Reading the interface between a minibinder and an archaeal H protein

The surface this binder covers is a stretch of strands and adjoining loops, where many acidic side chains lie among glycines, alanines and a few larger hydrophobic residues. It belongs to a probable glycine cleavage system H protein from Archaea.

Target sequence: MVEIEGYNLPDELYYTKDHTWARVEDNGNVTVGMDAYGAKAAGNIEFIDLPMEDDEFESGEAFGSLESAKWVGGLLMPVSGTVIEVNENIEDELGLLAKDPYGEGWLIKIKPANLKDDLKTLTHGADVGPWLKKDIETRKKK

Starting binder, 65 residues: MSEERREARRILKDLSQILEIIMQIIQARSEENPDDPEEIERLKRLFRLVMAIYHLAKRIVKALQ

This is the structural model for those sequences.
């Protein structure tokens, strides 16, 4: 777990620049969600758009979106793959995104198409702390 | 890849770019005039429409494979 400026990010996960995370499960499938920074930055989320099972996306492609009163953000695919499960609880309880971003707040599960190469493009492990610190500083300067 | 699939992928790329532009416009308008919620809601409805078209287009492309 990396903690920078009050934001907690597990360093065993893989992160996109747009604050989605990927967890590689023991069976080789990938769980995807929004990290704690993204959840806090989004504020009071009023609407989420998620894909359907069997939808296919490439790495970096928007698989869904989030809305607050004055903001819309895309949910970007961390690795290419096919959606095999969508979190049924999220639409009924959007607060889970902020309360438990790495547990009950997960968004989709996918069967990856090109996992090894896609993971190389993501931030992971020892790189998470320095990356998050720089990212937060950049976003504060706007 | 057939000509039809190549053209469909170009359409998807264009829709993705339009989604990004709408997001940028929403952010810019929220910063310039935070007290105009009706304009923001119109832009969010446009975003939802384009996103729905994007999802539909992807499903059509998959069905054509």
């Amino acid at each position: 777990m990396v903690e920078i400026e009050g934001y907690n990010l597990p360093d065993e996960l893989y992160y996109t620049k747009d604050h989605t995370w990927a967890r590689v499960e023991d069976n080789g499938n990938v769980t995807v969600g929004m990290d704690a920074y993204g959840a806090k930055a989004a504020g009071n989320i009023e609407f989420i758009d998620l894909p359907m099972e069997d939808d296919e996306f490439e790495s970096g492609e928007a698989f869904g979106s989030l809305e607050s009163a004055k903001w819309v953000g895309g949910l970007l695919m961390p690795v290419s793959g096919t959606v095999i499960e969508v979190n049924e609880n999220i639409e009924d309880e959007l607060g889970l995104l902020a309360k438990d971003p790495y547990g009950e707040g997960w968004l989709i599960k996918i069967k990856p198409a090109n996992l090894k190469d896609d993971l190389k493009t993501l931030t992971h492990g020892a790189d998470v702390g320095p990356w998050l610190k720089k990212d937060i500083e950049t976003r504060k300067k706007k | 890849m057939s000509e039809e699939r190549r053209e469909a992928r170009r359409i998807l790329k264009d829709l993705s770019q339009i989604l990004e532009i709408i997001m940028q416009i929403i952010q810019a308008r929220s910063e310039e005039n935070p007290d105009d919620p009706e304009e923001i809601e119109r832009l969010k409805r446009l975003f939802r429409l384009v996103m729905a078209i994007y999802h539909l287009a992807k499903r059509i492309v998959k069905a054509l494979q």

Every structure and outcome here is computed, and none has been confirmed by experiment.

At the start, the binder's first helix lies against the target from K70 to G73. Its second helix runs from that same region past target E67 and F57 to the acidic segment from D54 to E56. Each candidate makes one mutation in the best binder so far, called the incumbent, and the mutation is carried forward only if the candidate takes its place.

How does K to S at position 58 look for binding?

Result: Unremarkable, with predicted binding about unchanged. In the second helix, K58 rests on target F57, forms a salt bridge with target E61 and hydrogen-bonds to the backbone of target E56. Serine keeps only the backbone bond, which suggests that lysine's other contacts bring little net benefit. The starting design remains the incumbent.

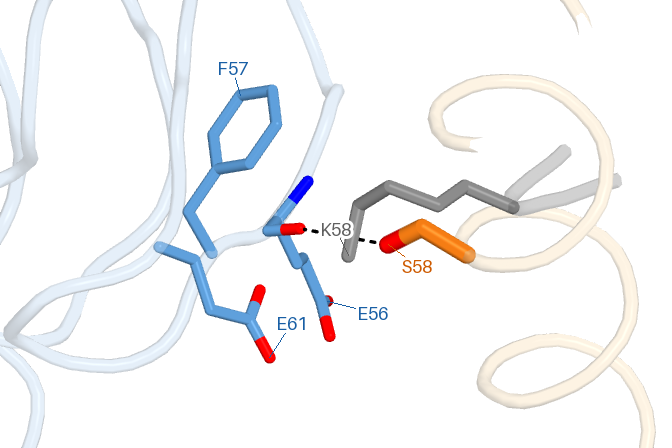
K to S at position 58, with the old side chain in gray, the new one in orange and target E56, F57 and E61 in blue. Throughout, dashed lines are the polar contacts of just the one model drawn; a bond that most other predictions lack is treated as absent in the text.

Pick the word for binding after R to H at position 48: stronger or weaker?

Result: Weaker, by prediction. R48, in the second helix, lies against target F47 and E67 and forms a salt bridge with that glutamate. The histidine candidate cannot be placed reliably on the target. A shorter, mostly neutral side chain probably cannot maintain the pairing.

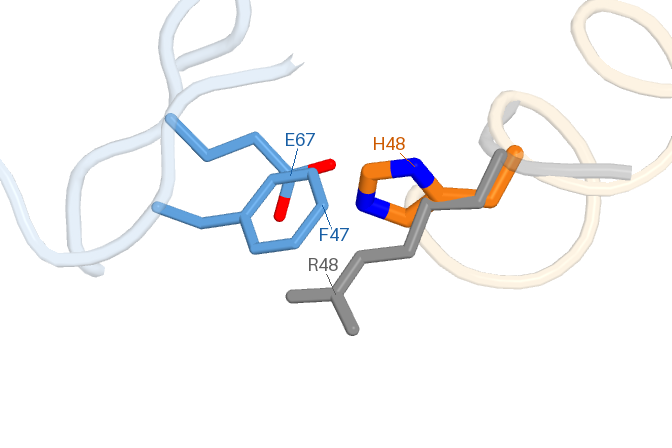
R to H at position 48, laid onto the incumbent's pose beside target F47 and E67.

Suppose M to N at position 23 is introduced. Would that be an upgrade for binding?

Result: No, a predicted downgrade. M23 extends from the first helix onto target V72 and G73, and with asparagine the binder's placement becomes uncertain. This nonpolar patch likely offers little to a short, polar amide.

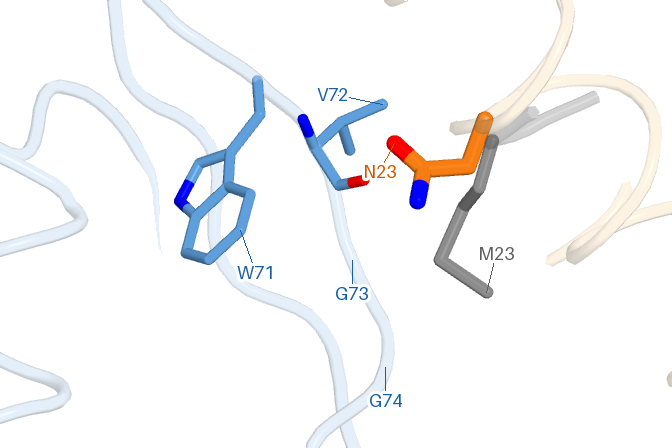
M to N at position 23, near target W71, V72, G73 and G74.

Does K to H at position 44 make this a better or a worse binder?

Result: A worse binder, as modelled. From the second helix, K44 pairs with target E46, touches target E67 and V72, and hydrogen-bonds to the target backbone at S68 and A69. Histidine yields no dependable complex, perhaps because its ring lacks lysine's reach and steady charge.

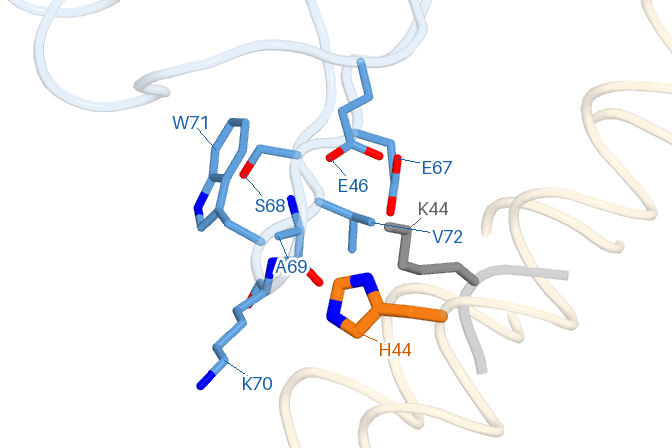
K to H at position 44, among target E46, E67, S68, A69 and V72.

Would K to I at position 58 be a gain or a loss for binding to the target?

Result: A large predicted gain, and this candidate becomes the incumbent. Isoleucine keeps the contact with target F57 while giving up the bonds to target E56 and E61. Binder Y54 also moves its hydrogen bond from target E61 to the backbone of target A62. Since serine shed the salt bridge without benefit, the likely advantage is a hydrophobic side chain against the phenyl ring.

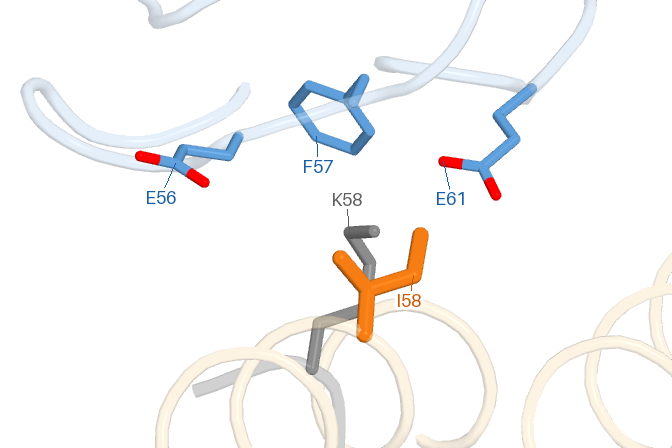
K to I at position 58, beside target E56, F57 and E61.

Does M to K at position 51 leave the target bound more firmly than the incumbent does?

Result: No, far less firmly in the prediction. M51, in the second helix, sits on target A62, and the lysine candidate has no trustworthy placement. Burying a charge against this small nonpolar residue is probably costly.

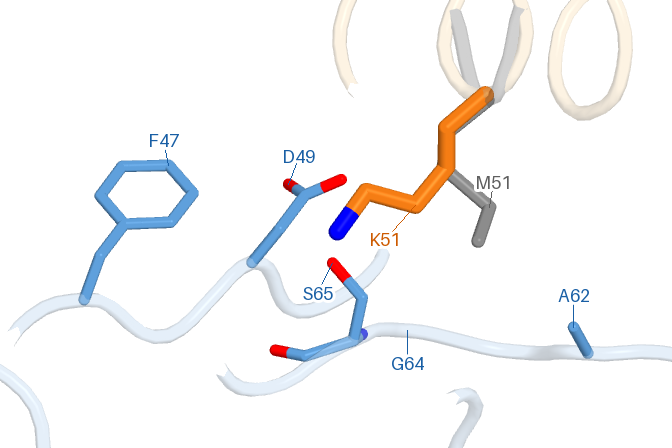
M to K at position 51, laid onto the incumbent's pose near target D49, A62, G64 and S65.

How does R to E at position 48 look for binding?

Result: Poor; predicted binding deteriorates sharply. Arginine pairs with target E67 and leans on target F47, whereas glutamate leaves the complex unresolved. Repulsion between the new negative charge and target E67 is a plausible contributor.

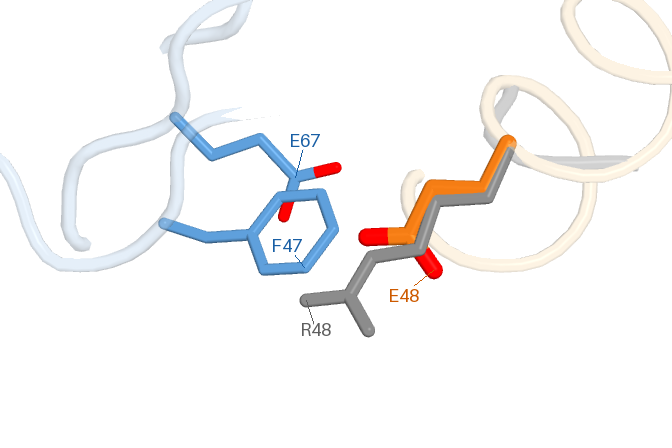
R to E at position 48, overlaid on the incumbent's pose with target F47 and E67.

Which word fits binding after R to M at position 48: stronger or weaker?

Result: Much weaker, as computed, again without a reliable arrangement. Methionine could in principle lie along target F47, but it cannot form arginine's salt bridge with target E67. Together with histidine and glutamate, it suggests that this position needs a positive charge on a long side chain.

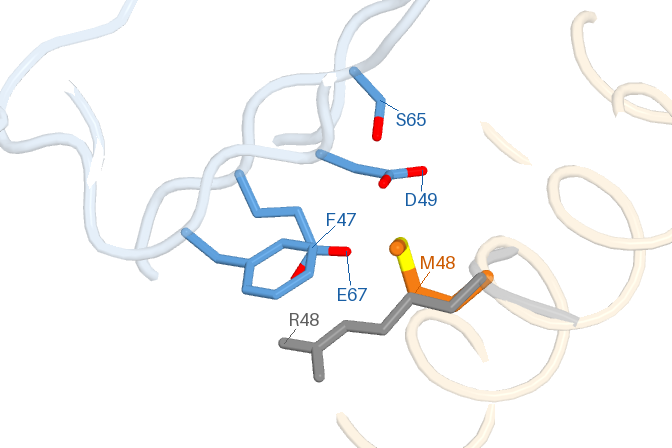
R to M at position 48, overlaid on the incumbent's pose with target F47, D49, S65 and E67.

Suppose the mutation is H to R at position 55. Would that be an upgrade?

Result: No, more of a wash for predicted binding, so the incumbent stays. H55, in the second helix, touches target F57 and hydrogen-bonds to the backbone of target A62. Arginine instead forms a salt bridge with target D49 and bonds to the backbone of target L50, while binder R9 loses its bridge to target E58. These gains and losses seem to cancel.

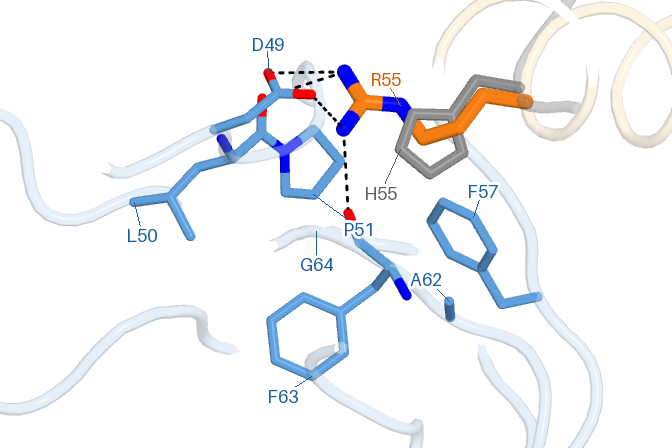
H to R at position 55, among target D49, L50, F57 and A62.

Does H to M at position 55 give a better or a worse binder?

Result: A better binder by prediction, and the new incumbent. Methionine stays against target F57 but drops the hydrogen bond to target A62. Elsewhere, binder K44 gains a salt bridge with target E46, and binder M51 meets target G64. As at position 58, a nonpolar neighbor appears to suit target F57.

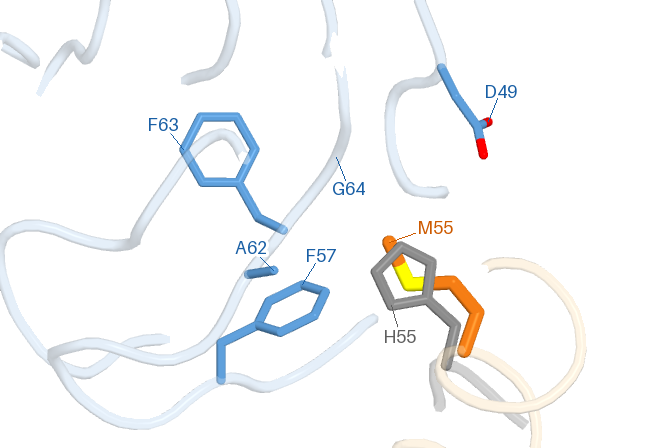
H to M at position 55, near target F57, A62, F63 and G64.

Would M to Q at position 55 be a gain or a loss for binding?

Result: A predicted loss. Glutamine still touches target F57 and restores the backbone bond to target A62, but binder R9 loses its salt bridges to target E58 and E61, and binder M51 shifts from target G64 to A62. Glutamine is close to methionine in size, so polarity is the likelier problem: a hydrogen bond may not repay the cost of taking an amide out of water.

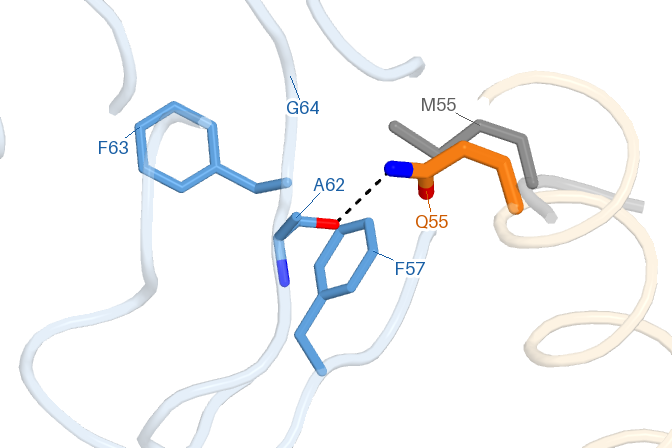
M to Q at position 55, beside target F57, A62, F63 and G64.

With I to K at position 26, is the target held more firmly than by the incumbent?

Result: No, far less firmly, as modelled. I26, in the first helix, rests on target V72. Lysine keeps that contact and also reaches target W71 and the backbone of target K70, yet binder F47 loses contact with target S65, and binder R48 no longer lies against target E67. A charge on this hydrophobic patch may unsettle the surrounding interface.

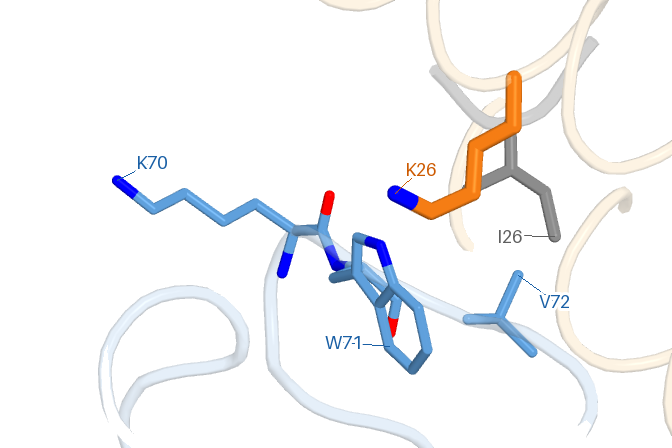
I to K at position 26, next to target K70, W71 and V72.

How does K to Y at position 62 look for binding?

Result: Poor; computed binding deteriorates. Near the end of the second helix, K62 forms a salt bridge with target E56 and a hydrogen bond to the backbone of target D54. Tyrosine still lies against E56 but makes neither bond, suggesting that this acidic edge favors charge over bulk.

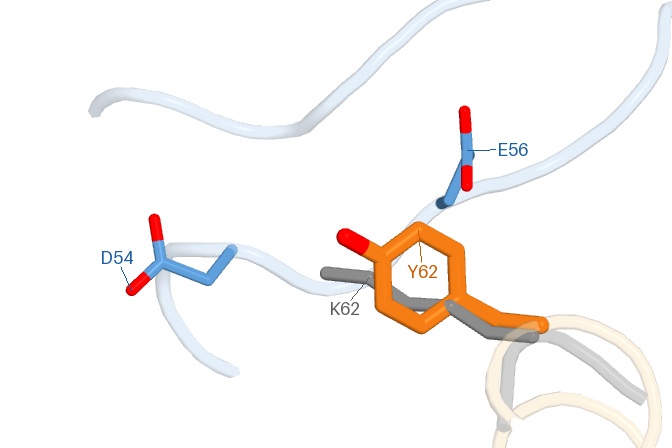
K to Y at position 62, beside target D54 and E56.

Choose a word for binding after R to V at position 59: stronger or weaker?

Result: Weaker, in the prediction. R59 reaches from the second helix to form a salt bridge with target D55, while valine makes no lasting contact with the target. Several distant contacts shift too, but the missing charge pair is the simplest explanation.

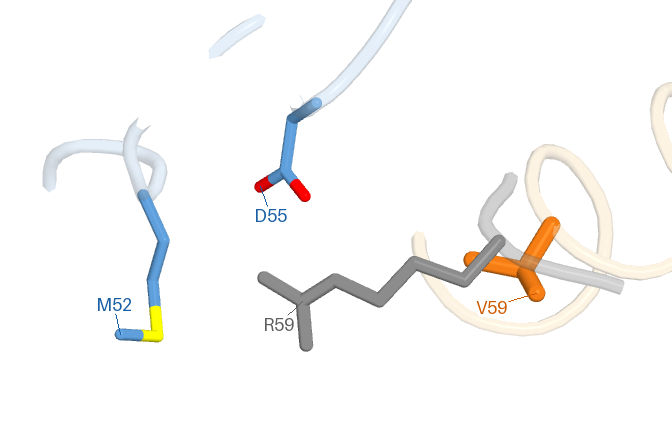
R to V at position 59, near target M52 and D55.

Suppose a candidate carries M to W at position 51. Would that be an upgrade?

Result: Yes, a predicted upgrade, and it becomes the incumbent. Where methionine touches only target G64, tryptophan spreads over target A62, F63, G64 and S65 and hydrogen-bonds to target D49. The small alanine, glycine and serine probably leave room for a broad, flat ring, whose NH can also serve the nearby carboxylate.

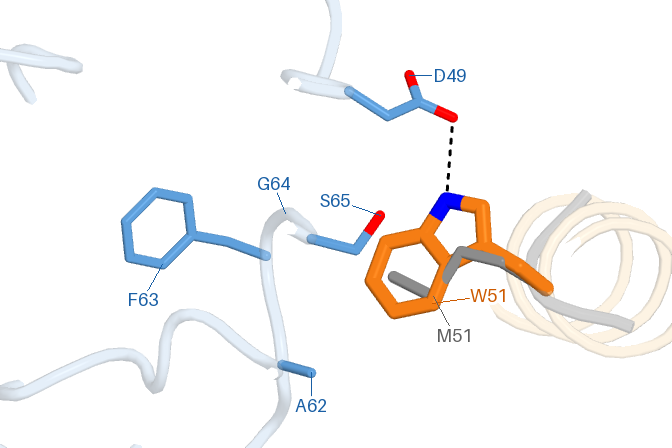
M to W at position 51, with target D49, A62, F63, G64 and S65.

Does R to H at position 59 turn this into a better or a worse binder?

Result: A far worse binder, as computed. The salt bridge with target D55 gives way to a hydrogen bond, and binder K62 loses its bridge to target E56. As with valine, removing the positive charge seems to loosen the hold on the acidic edge.

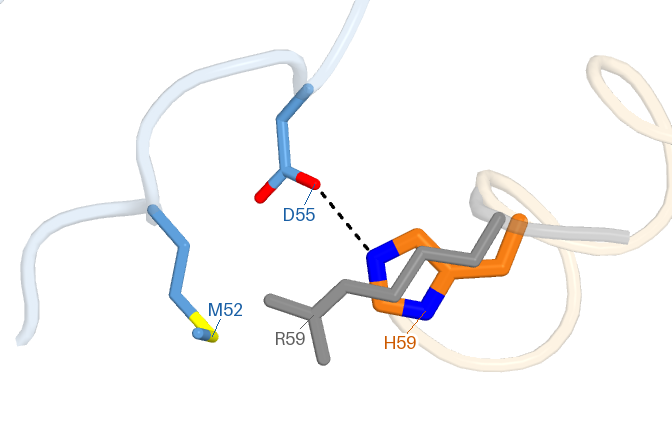
R to H at position 59, beside target M52 and D55.

Would Q to R at position 65 be a gain or a loss for binding?

Result: Neither one, by prediction, and the incumbent stays. Q65, at the binder's tail, has no persistent contact with the target. Arginine forms a salt bridge with target E56, but binder K62 loses its own bridge to that residue, so one pairing apparently just replaces another.

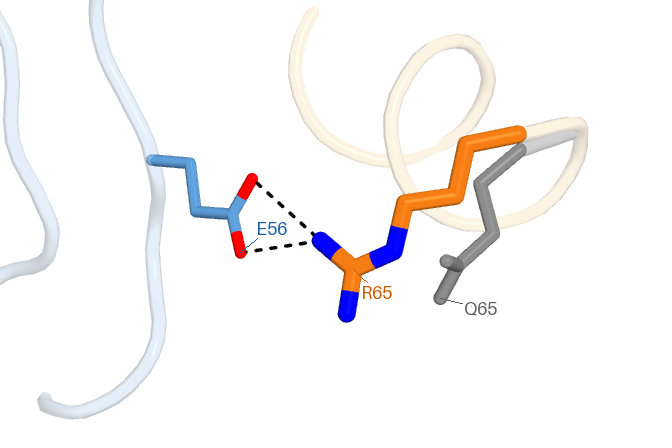
Q to R at position 65, near target E56.

Does F to P at position 47 of the binder leave the target bound more firmly?

Result: No, it is expected to be bound far less firmly. Binder F47 covers target S65 and V72, and with proline no credible placement emerges. Proline removes the aromatic ring and tends to disrupt a helix, here the second one, so either effect could be responsible.

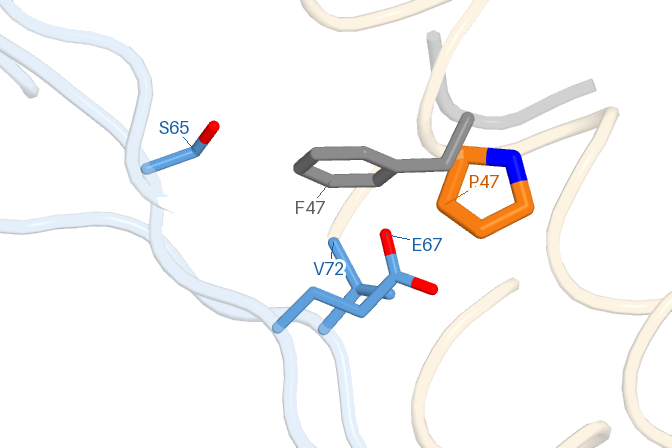
F to P at binder position 47, with target S65, E67 and V72.

How does L to D at position 12 look for binding?

Result: Poor; modelled binding deteriorates greatly. L12, in the first helix, only grazes target E61, but aspartate puts a negative charge close to that glutamate. Repulsion is a likely cause, and aspartate may also destabilize the helix.

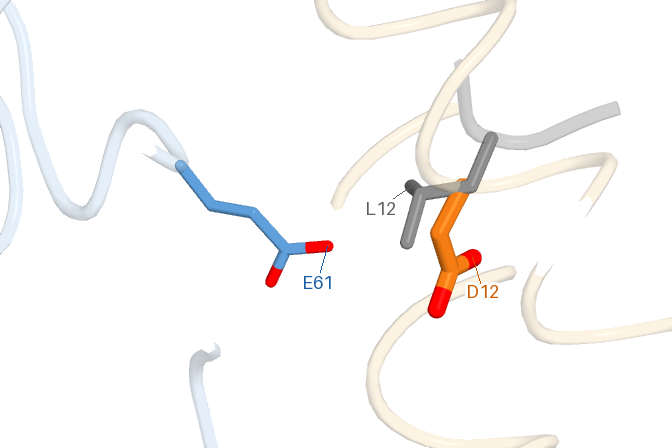
L to D at position 12, near target E61.

The best design overall combines K to I at position 58, H to M at position 55 and M to W at position 51. It is predicted to bind far better than the start, and its interface is modelled with confidence.

Final binder: MSEERREARRILKDLSQILEIIMQIIQARSEENPDDPEEIERLKRLFRLVWAIYMLAIRIVKALQ

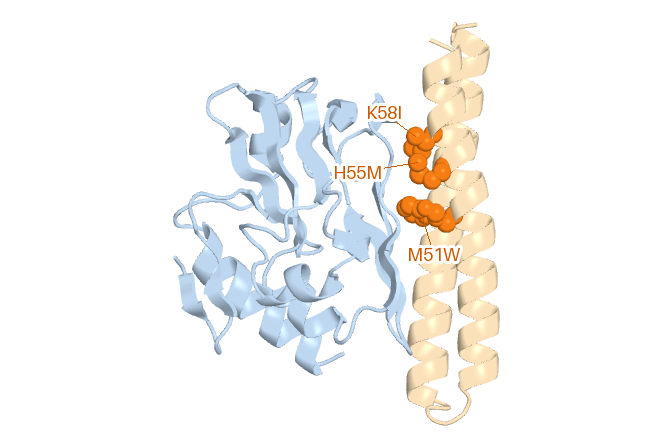
The whole final complex, with the target in pale blue, the binder in pale orange and the side chains that differ from the start as orange spheres.

Against this target, the predictions favor a hydrophobic center flanked by long, positively charged side chains. In the center, they favor tryptophan at binder position 51, lying over target A62 to S65, and nonpolar residues such as methionine at 55 and isoleucine at 58 against target F57. Binder M23, I26 and F47 supply hydrophobic cover for the patch around target V72. On the flanks, they favor keeping binder K44 and R48 near target E67, binder R59 opposite target D55, and binder K62 beside target D54 and E56.

The predictions disfavor lysine at binder positions 26 and 51, polar amides at 23 and 55, acidic residues at 12 and 48, and proline at 47. Histidine is a poor substitute for the basic residues at 44, 48 and 59. An added hydrogen bond or salt bridge is no guarantee of better predicted binding, especially when it displaces an existing one or brings a polar group onto a hydrophobic patch.